# A nanobody against a bacterial transcriptional repressor

The starting design is a 121-residue nanobody that has no reliably predicted way of sitting on its target, a bacterial transcriptional repressor. Every structure and binding outcome here comes from computation rather than experiment.

Target: MNRTHEAQWILDILTDRGQKITTPRQAMAQIIATRTGVFSPNEIIEDATGMDRVTVYRILDLFELLDIIHPVLTHHGEKHYEVHGTAHHHHIVCTGCEKTSCIDCTEKRKKAKGFTQLHHSVVFTGLCEHCSRI

Starting nanobody: QVQLVESGGGLVQAGGSLRLSCAASGYAKYLRVFGWFRQAPGKEREGVAAMDVRTDSTLYADSVKGRFTISRDKGKNTVYLQMDSLKPEDTATYYCAARYTSLSSAPYTHWGQGTQVTVSS

Structure prediction before any mutation:
Amino acid sequence: MNRTHEAQWILDILTDRGQKITTPRQAMAQIIATRTGVFSPNEIIEDATGMDRVTVYRILDLFELLDIIHPVLTHHGEKHYEVHGTAHHHHIVCTGCEKTSCIDCTEKRKKAKGFTQLHHSVVFTGLCEHCSRI
Amino acid sequence: QVQLVESGGGLVQAGGSLRLSCAASGYAKYLRVFGWFRQAPGKEREGVAAMDVRTDSTLYADSVKGRFTISRDKGKNTVYLQMDSLKPEDTATYYCAARYTSLSSAPYTHWGQGTQVTVSS
């Protein structure tokens, strides 16, 4: 398959919403599109090259506004995100070491009368096997 | 817009050397990983070398380790492939490629047009 289009859906959203495809936004689109789980701004900053923290946060805010990503939890004042997609997972976070895992979603609701862009997010918290054996 | 242009290919005798260059034009400062790929006629394209420009980490295909060296010019958006001890089986079209993330599962989003390397015996 042609993998050069992995981030194209993000770029299409930017264009459809009247946003310019700047090189920082193009870089962030690829960085974000390759994520399959929960991520933080710091993880994105560590992957980004030549882009300062302010620019990364501004693009994350834009991507959140455009429903490309959405927050799933806040920990120590830092939002954690996942990519908006058709595959849907719930998350579990260890309260001891902050390890995360995915749990399959069993929620079947896809519509609500009078609403569009329906989204839900479920995060479980608990202790992983390692942290529970203290 | 980012464009990648290879140069430095040519005809060389076995045991010789060539240095390929890849010049990136446009806003290249956000590119994270550069790679060299090659494709011989009738064969699939294969990775040869890659460099993460933030960490300077490099990777090489086993078939070229010890003979090829990837490097870059920090003051210019140029990546090089020094090819020493060339063999006839190194004959291929060589492509420069780049991507924005260090994640190895991510595809390369920018590709050059390729430069031909022919190694005669």
């Amino acid at each position: 398959m042609n993998r050069t289009h992995e981030a194209q859906w993000i770029l299409d959203i930017l264009t459809d919403r009247g946003q310019k495809i700047t090189t920082p936004r193009q870089a962030m689109a690829q960085i974000i599109a390759t994520r399959t789980g929960v991520f933080s701004p710091n993880e994105i900053i560590e992957d980004a090259t030549g882009m300062d923290r302010v620019t990364v946060y501004r693009i994350l805010d834009l991507f959140e506004l455009l429903d490309i990503i959405h927050p799933v939890l806040t920990h120590h004042g830092e939002k954690h995100y996942e990519v908006h997609g058709t595959a849907h997972h719930h998350h579990i976070v260890c309260t001891g070491c902050e390890k995360t895992s995915c749990i399959d979603c069993t929620e079947k609701r896809k519509k609500a009368k009078g609403f569009t862009q329906l989204h839900h997010s479920v995060v479980f918290t608990g202790l992983c096997e390692h942290c529970s054996r203290i | 817009q980012v464009q990648l242009v290879e140069s430095g290919g040519g005809l060389v005798q076995a045991g010789g050397s060539l240095r390929l260059s890849c010049a990136a034009s446009g806003y290249a400062k956000y590119l994270r990983v550069f790679g060299w790929f090659r494709q011989a006629p009738g064969k699939e394209r294969e990775g040869v070398a890659a460099m993460d420009v933030r960490t300077d980490s490099t990777l090489y295909a086993d078939s070229v380790k010890g003979r090829f060296t990837i490097s870059r010019d920090k003051g210019k958006n140029t990546v090089y492939l020094q090819m020493d001890s060339l063999k006839p089986e190194d004959t291929a079209t060589y492509y420069c490629a780049a991507r924005y993330t260090s994640l190895s599962s991510a595809p390369y989003t920018h590709w050059g047009q390729g430069t031909q390397v022919t190694v005669s015996s």

Numbering is sequential along each chain rather than following an antibody scheme. Each candidate is made from, and compared with, the working design, meaning the best one so far.

## The CDR1 and CDR3 loops

The first candidate mutates the binder's arginine 32 to asparagine in CDR1 and threonine 101 to histidine in CDR3, and the complex is predicted to be less stable. Neither version docks convincingly, so contacts cannot explain the result. Both mutations are dropped.

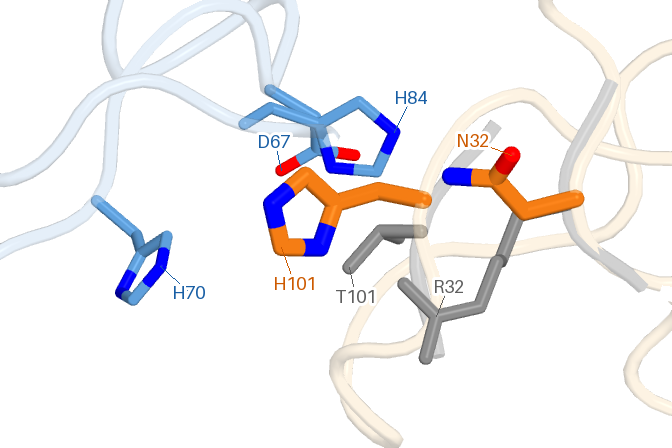
Arginine 32 to asparagine and threonine 101 to histidine, with the old binder laid onto the new pose, old side chains gray, new ones orange, and target Asp67, His70 and His84 blue. Throughout, dashed lines are the polar contacts of just the one model drawn; some don't hold up in repeat predictions, and the text doesn't count them.

For arginine 99 to glycine in CDR3, the predicted binding outlook is negative. Glycine removes a charge and loosens the backbone, but the placement remains too uncertain to say whether either matters. Arg99 stays.

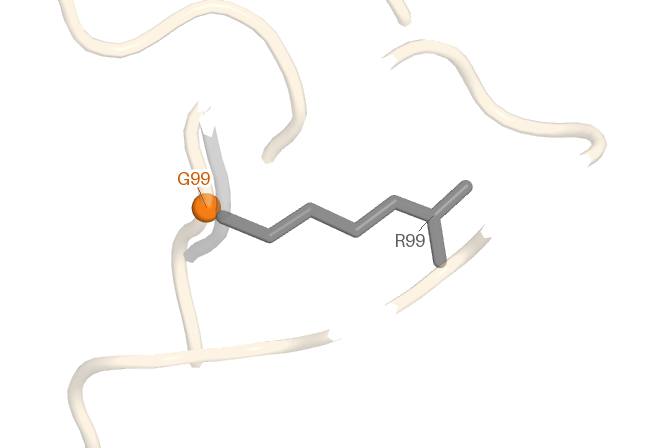
Arginine 99 to glycine, with the old binder laid onto the new pose and no target residue near enough to draw.

Tyrosine 108 to tryptophan, further along CDR3, is evaluated next, and the computed call is unfavorable. There is still no dependable interface against which to judge the larger ring, and Tyr108 is retained.

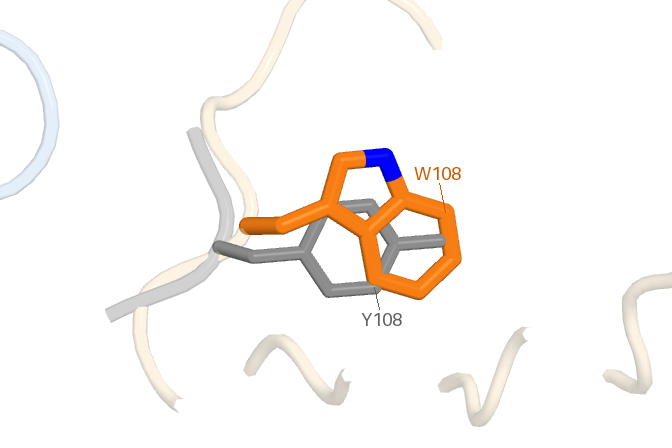
Tyrosine 108 to tryptophan, with no target residue close enough to show.

Leucine 103 to serine, also in CDR3, is a predicted gain for binding. The nanobody now has a credible pose, with Ser103 resting against the target's helical Thr34. A small polar side chain may fit this spot more easily than a branched hydrophobic one, although there is no reliable leucine pose for comparison. This becomes the working design.

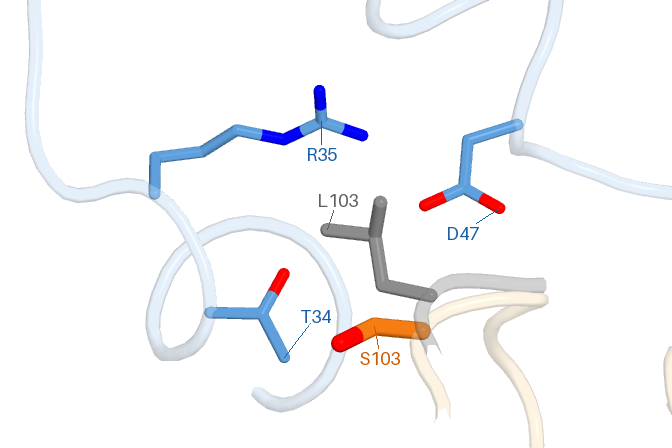
Leucine 103 to serine, beside target Thr34, Arg35 and Asp47.

## Binder positions 30 and 100 to 102

Following mutation of the binder's tyrosine 30 to phenylalanine, the modelled complex is less stable. Both CDR1 rings lie against the target's helical Thr23 and Pro24 and its loop residues Gly50 and Met51. The unchanged contacts leave the loss unexplained, though the missing hydroxyl may suit this partly polar surface. Tyr30 stays.

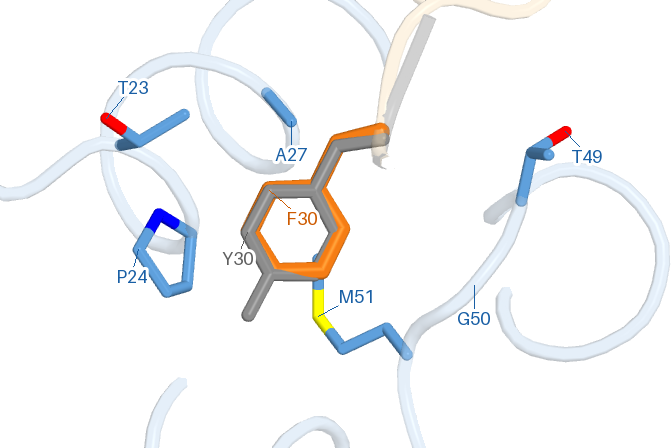
Tyrosine 30 to phenylalanine, with target Thr23, Pro24, Ala27, Thr49, Gly50 and Met51.

With tyrosine 30 to serine and serine 102 to phenylalanine together, the predicted outlook is strongly negative. The pose becomes uncertain. Serine cannot cover the surface that Tyr30 did, and phenylalanine lacks the hydroxyl with which the binder's Ser102 hydrogen-bonds to target Asp47. Either could be responsible, and neither is kept.

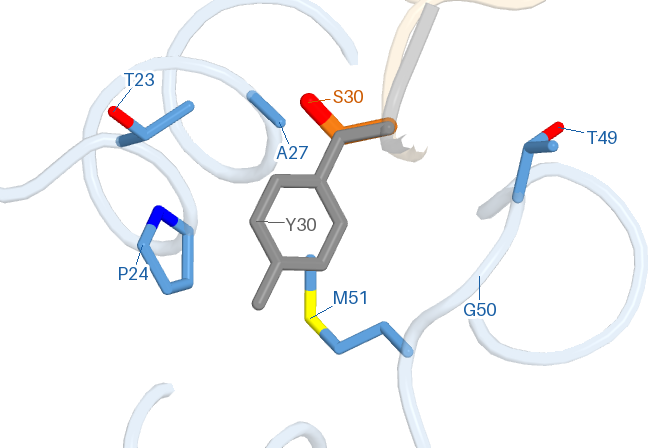
Tyrosine 30 to serine, laid onto the earlier pose, near target Thr23, Pro24, Gly50 and Met51.

The computed verdict on tyrosine 100 to leucine is very unfavorable. In the working design, this CDR3 tyrosine lies along the target helix bearing Gln26, Ala27 and Gln30, and makes a backbone hydrogen bond to Gln30. With leucine, no dependable pose remains. Hydrophobicity alone seems unable to replace a broad, flat ring with a polar tip, so Tyr100 is retained.

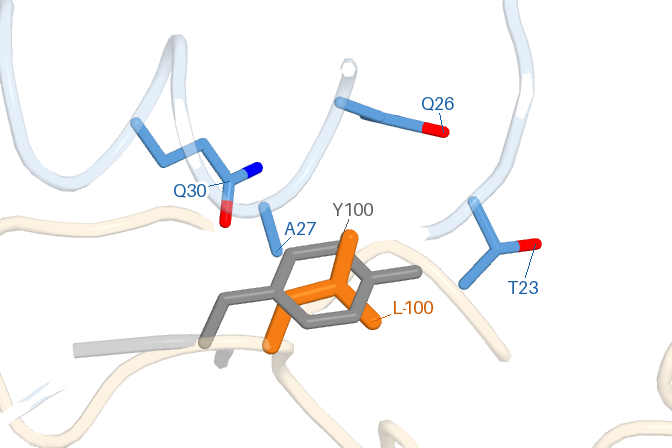
Tyrosine 100 to leucine, facing target Thr23, Gln26, Ala27 and Gln30.

Serine 102 to lysine counts as a gain for predicted binding. The backbone hydrogen bond to target Asp47 survives, while the serine's side-chain bond gives way to packing against that same residue. Lysine's positive charge plausibly suits the acidic pair of Glu46 and Asp47. Lys102 joins Ser103 in the working design.

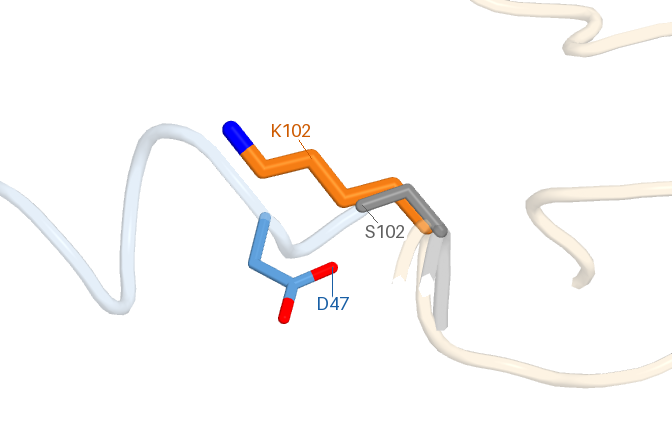
Serine 102 to lysine, next to target Asp47.

After threonine 101 to glutamate, the complex is predicted to be much less stable. The binder's Thr101 nestles against target Gln30 and Ile31 and hydrogen-bonds to Asp47, whereas the glutamate variant has no reliable placement. A longer, negative side chain probably crowds this site and repels Asp47. Thr101 stays.

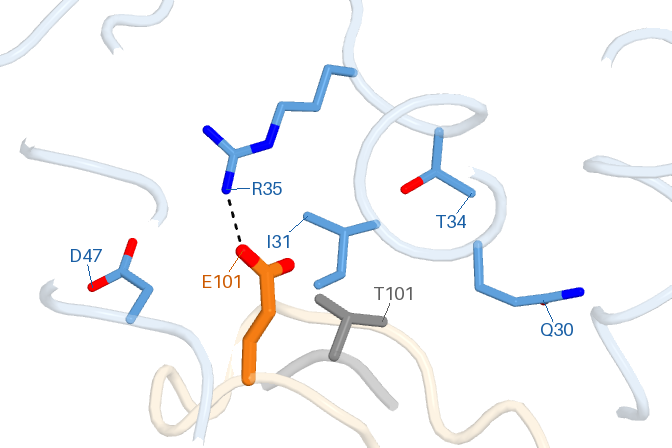
Threonine 101 to glutamate, among target Gln30, Ile31, Thr34, Arg35 and Asp47.

Tyrosine 100 to asparagine has a very poor computed outlook. The tyrosine by now touches target Thr23 as well as Gln26, Ala27 and Gln30, and replacing it leaves the docking uncertain. A short amide presumably cannot span that stretch of helix. The mutation is discarded.

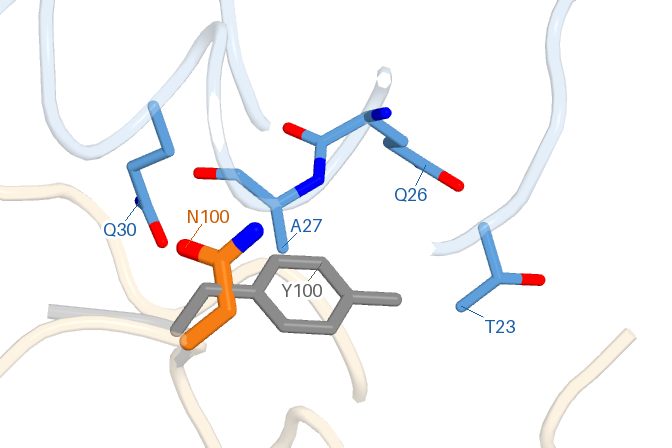
Tyrosine 100 to asparagine, laid onto the earlier pose, with target Thr23, Gln26, Ala27 and Gln30.

When the binder's tyrosine 30 is mutated to arginine, the prediction is highly unfavorable. The ring's packing on target Thr23, Pro24, Gly50 and Met51 is replaced by no trustworthy pose at all. Those residues are uncharged, so a flexible, charged chain is probably a poor substitute there. Tyr30 is kept.

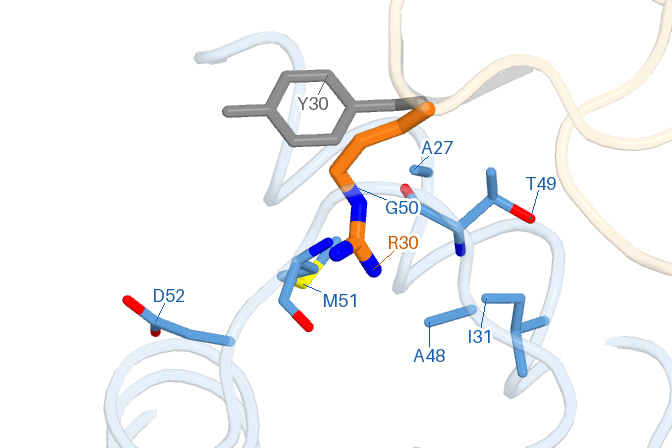
Tyrosine 30 to arginine, laid onto the earlier pose, near target Ala27, Ile31 and Ala48 through Asp52.

## Position 109 and the CDR1 and CDR2 contacts

Threonine 109 to tryptophan, late in CDR3, is a large predicted loss for binding. The binder's Thr109 touches Thr4 near the target's N-terminus, and the tryptophan variant cannot be placed with confidence. One small contact hardly explains so large an effect, but the bulky ring may crowd the target or reshape the loop. Thr109 stays.

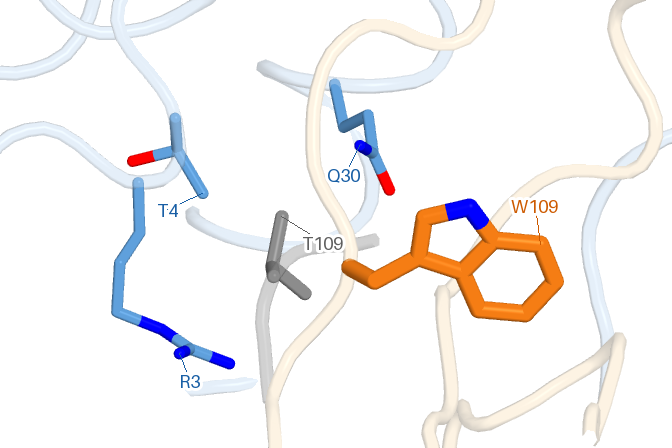
Threonine 109 to tryptophan, laid onto the earlier pose, with target Arg3, Thr4 and Gln30.

Following the binder mutations tyrosine 27 to glutamate in CDR1 and arginine 54 to lysine in CDR2, the modelled complex is more stable. Glu27 keeps the tyrosine's packing on target Thr23 and adds a hydrogen bond to it. Lys54 no longer packs on target Glu46, but preserves the arginine's hydrogen bonds to the backbone of Ile45, Glu46 and Ala48. Backbone carbonyls at the end of a helix are natural partners for a positive group.

Elsewhere, the binder's Ser105 gains a contact with target His5. The two mutations are never tested separately, so neither can claim the credit, and both enter the working design.

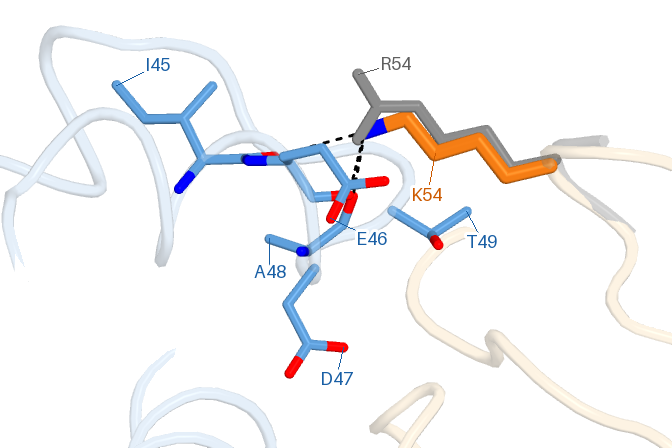
Arginine 54 to lysine, beside target Ile45, Glu46, Asp47, Ala48 and Thr49.

## CDR3 positions 100 and 105

For tyrosine 100 to asparagine in this updated background, the predicted outlook is negative. Asn100 keeps a pose, touching target Ala27 and Gln30 and holding the backbone hydrogen bond to Gln30. It loses Thr23 and Gln26, however, and the binder's Ser105 parts from target His5. The penalty is milder than before, perhaps because the updated CDR1 and CDR2 help hold the nanobody in place. Tyr100 remains.

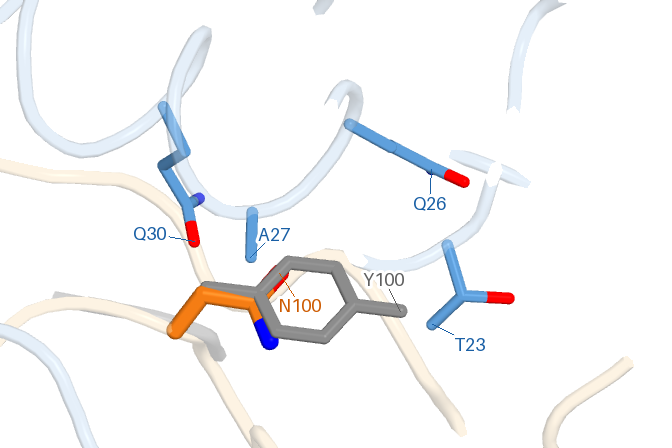
Tyrosine 100 to asparagine, with target Thr23, Gln26, Ala27 and Gln30.

Tyrosine 100 to lysine is evaluated together with serine 105 to glycine, and the computed call is strongly unfavorable. The pose becomes unreliable, leaving neither Tyr100's contacts along the target helix nor Ser105's with target His5. Losing the ring fits the earlier results at position 100, but glycine may also loosen CDR3, and the effects cannot be separated. Both mutations are dropped.

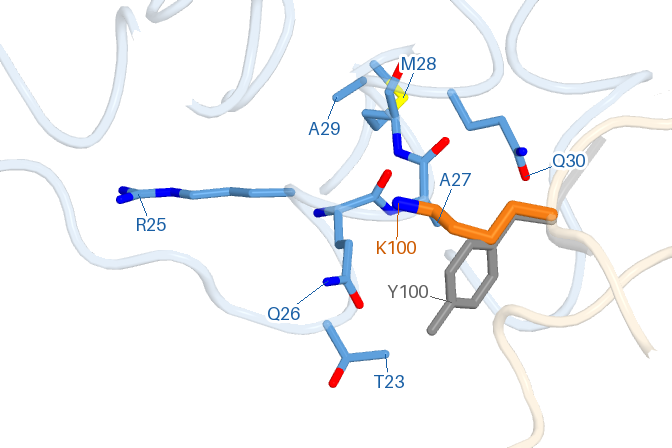
Tyrosine 100 to lysine, laid onto the earlier pose, near target Thr23 and Arg25 through Gln30.

## What this target wants

The best design carries Glu27, Lys54, Lys102 and Ser103. It has a confidently modelled interface and is predicted to bind far better than the start.

Best design: QVQLVESGGGLVQAGGSLRLSCAASGEAKYLRVFGWFRQAPGKEREGVAAMDVKTDSTLYADSVKGRFTISRDKGKNTVYLQMDSLKPEDTATYYCAARYTKSSSAPYTHWGQGTQVTVSS

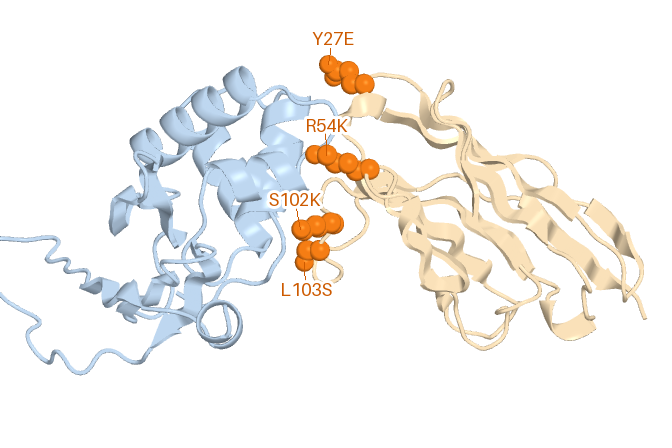
The whole final complex, with the target pale blue, the binder pale orange and side chains that differ from the start as orange spheres.

The predictions favor tyrosines at binder positions 30 and 100. The first covers target Thr23, Pro24, Gly50 and Met51, and the second lies along the helix from Thr23 to Gln30. Every replacement tried at either position, alone or paired, lowers predicted binding. Target Gln30 also packs against the binder's Ala106 and shares a backbone hydrogen bond with Pro107.

Around target Glu46 and Asp47, the models favor positive charges and hydrogen-bond donors. In the final complex, the binder's Arg32 forms salt bridges with both, Lys102 forms one with Glu46, Lys54 bonds to the nearby backbone, and Thr101 hydrogen-bonds to Asp47. Toward the edges, polar binder residues appear to suit the surface, with Ser103 on target Thr34, Ser105 on His5 and Glu27 bonded to Thr23, though only Ser103 is tested alone.

The predictions argue against giving up either tyrosine, placing a negative charge at binder position 101, returning to leucine at 103 or adding a bulky ring at 109.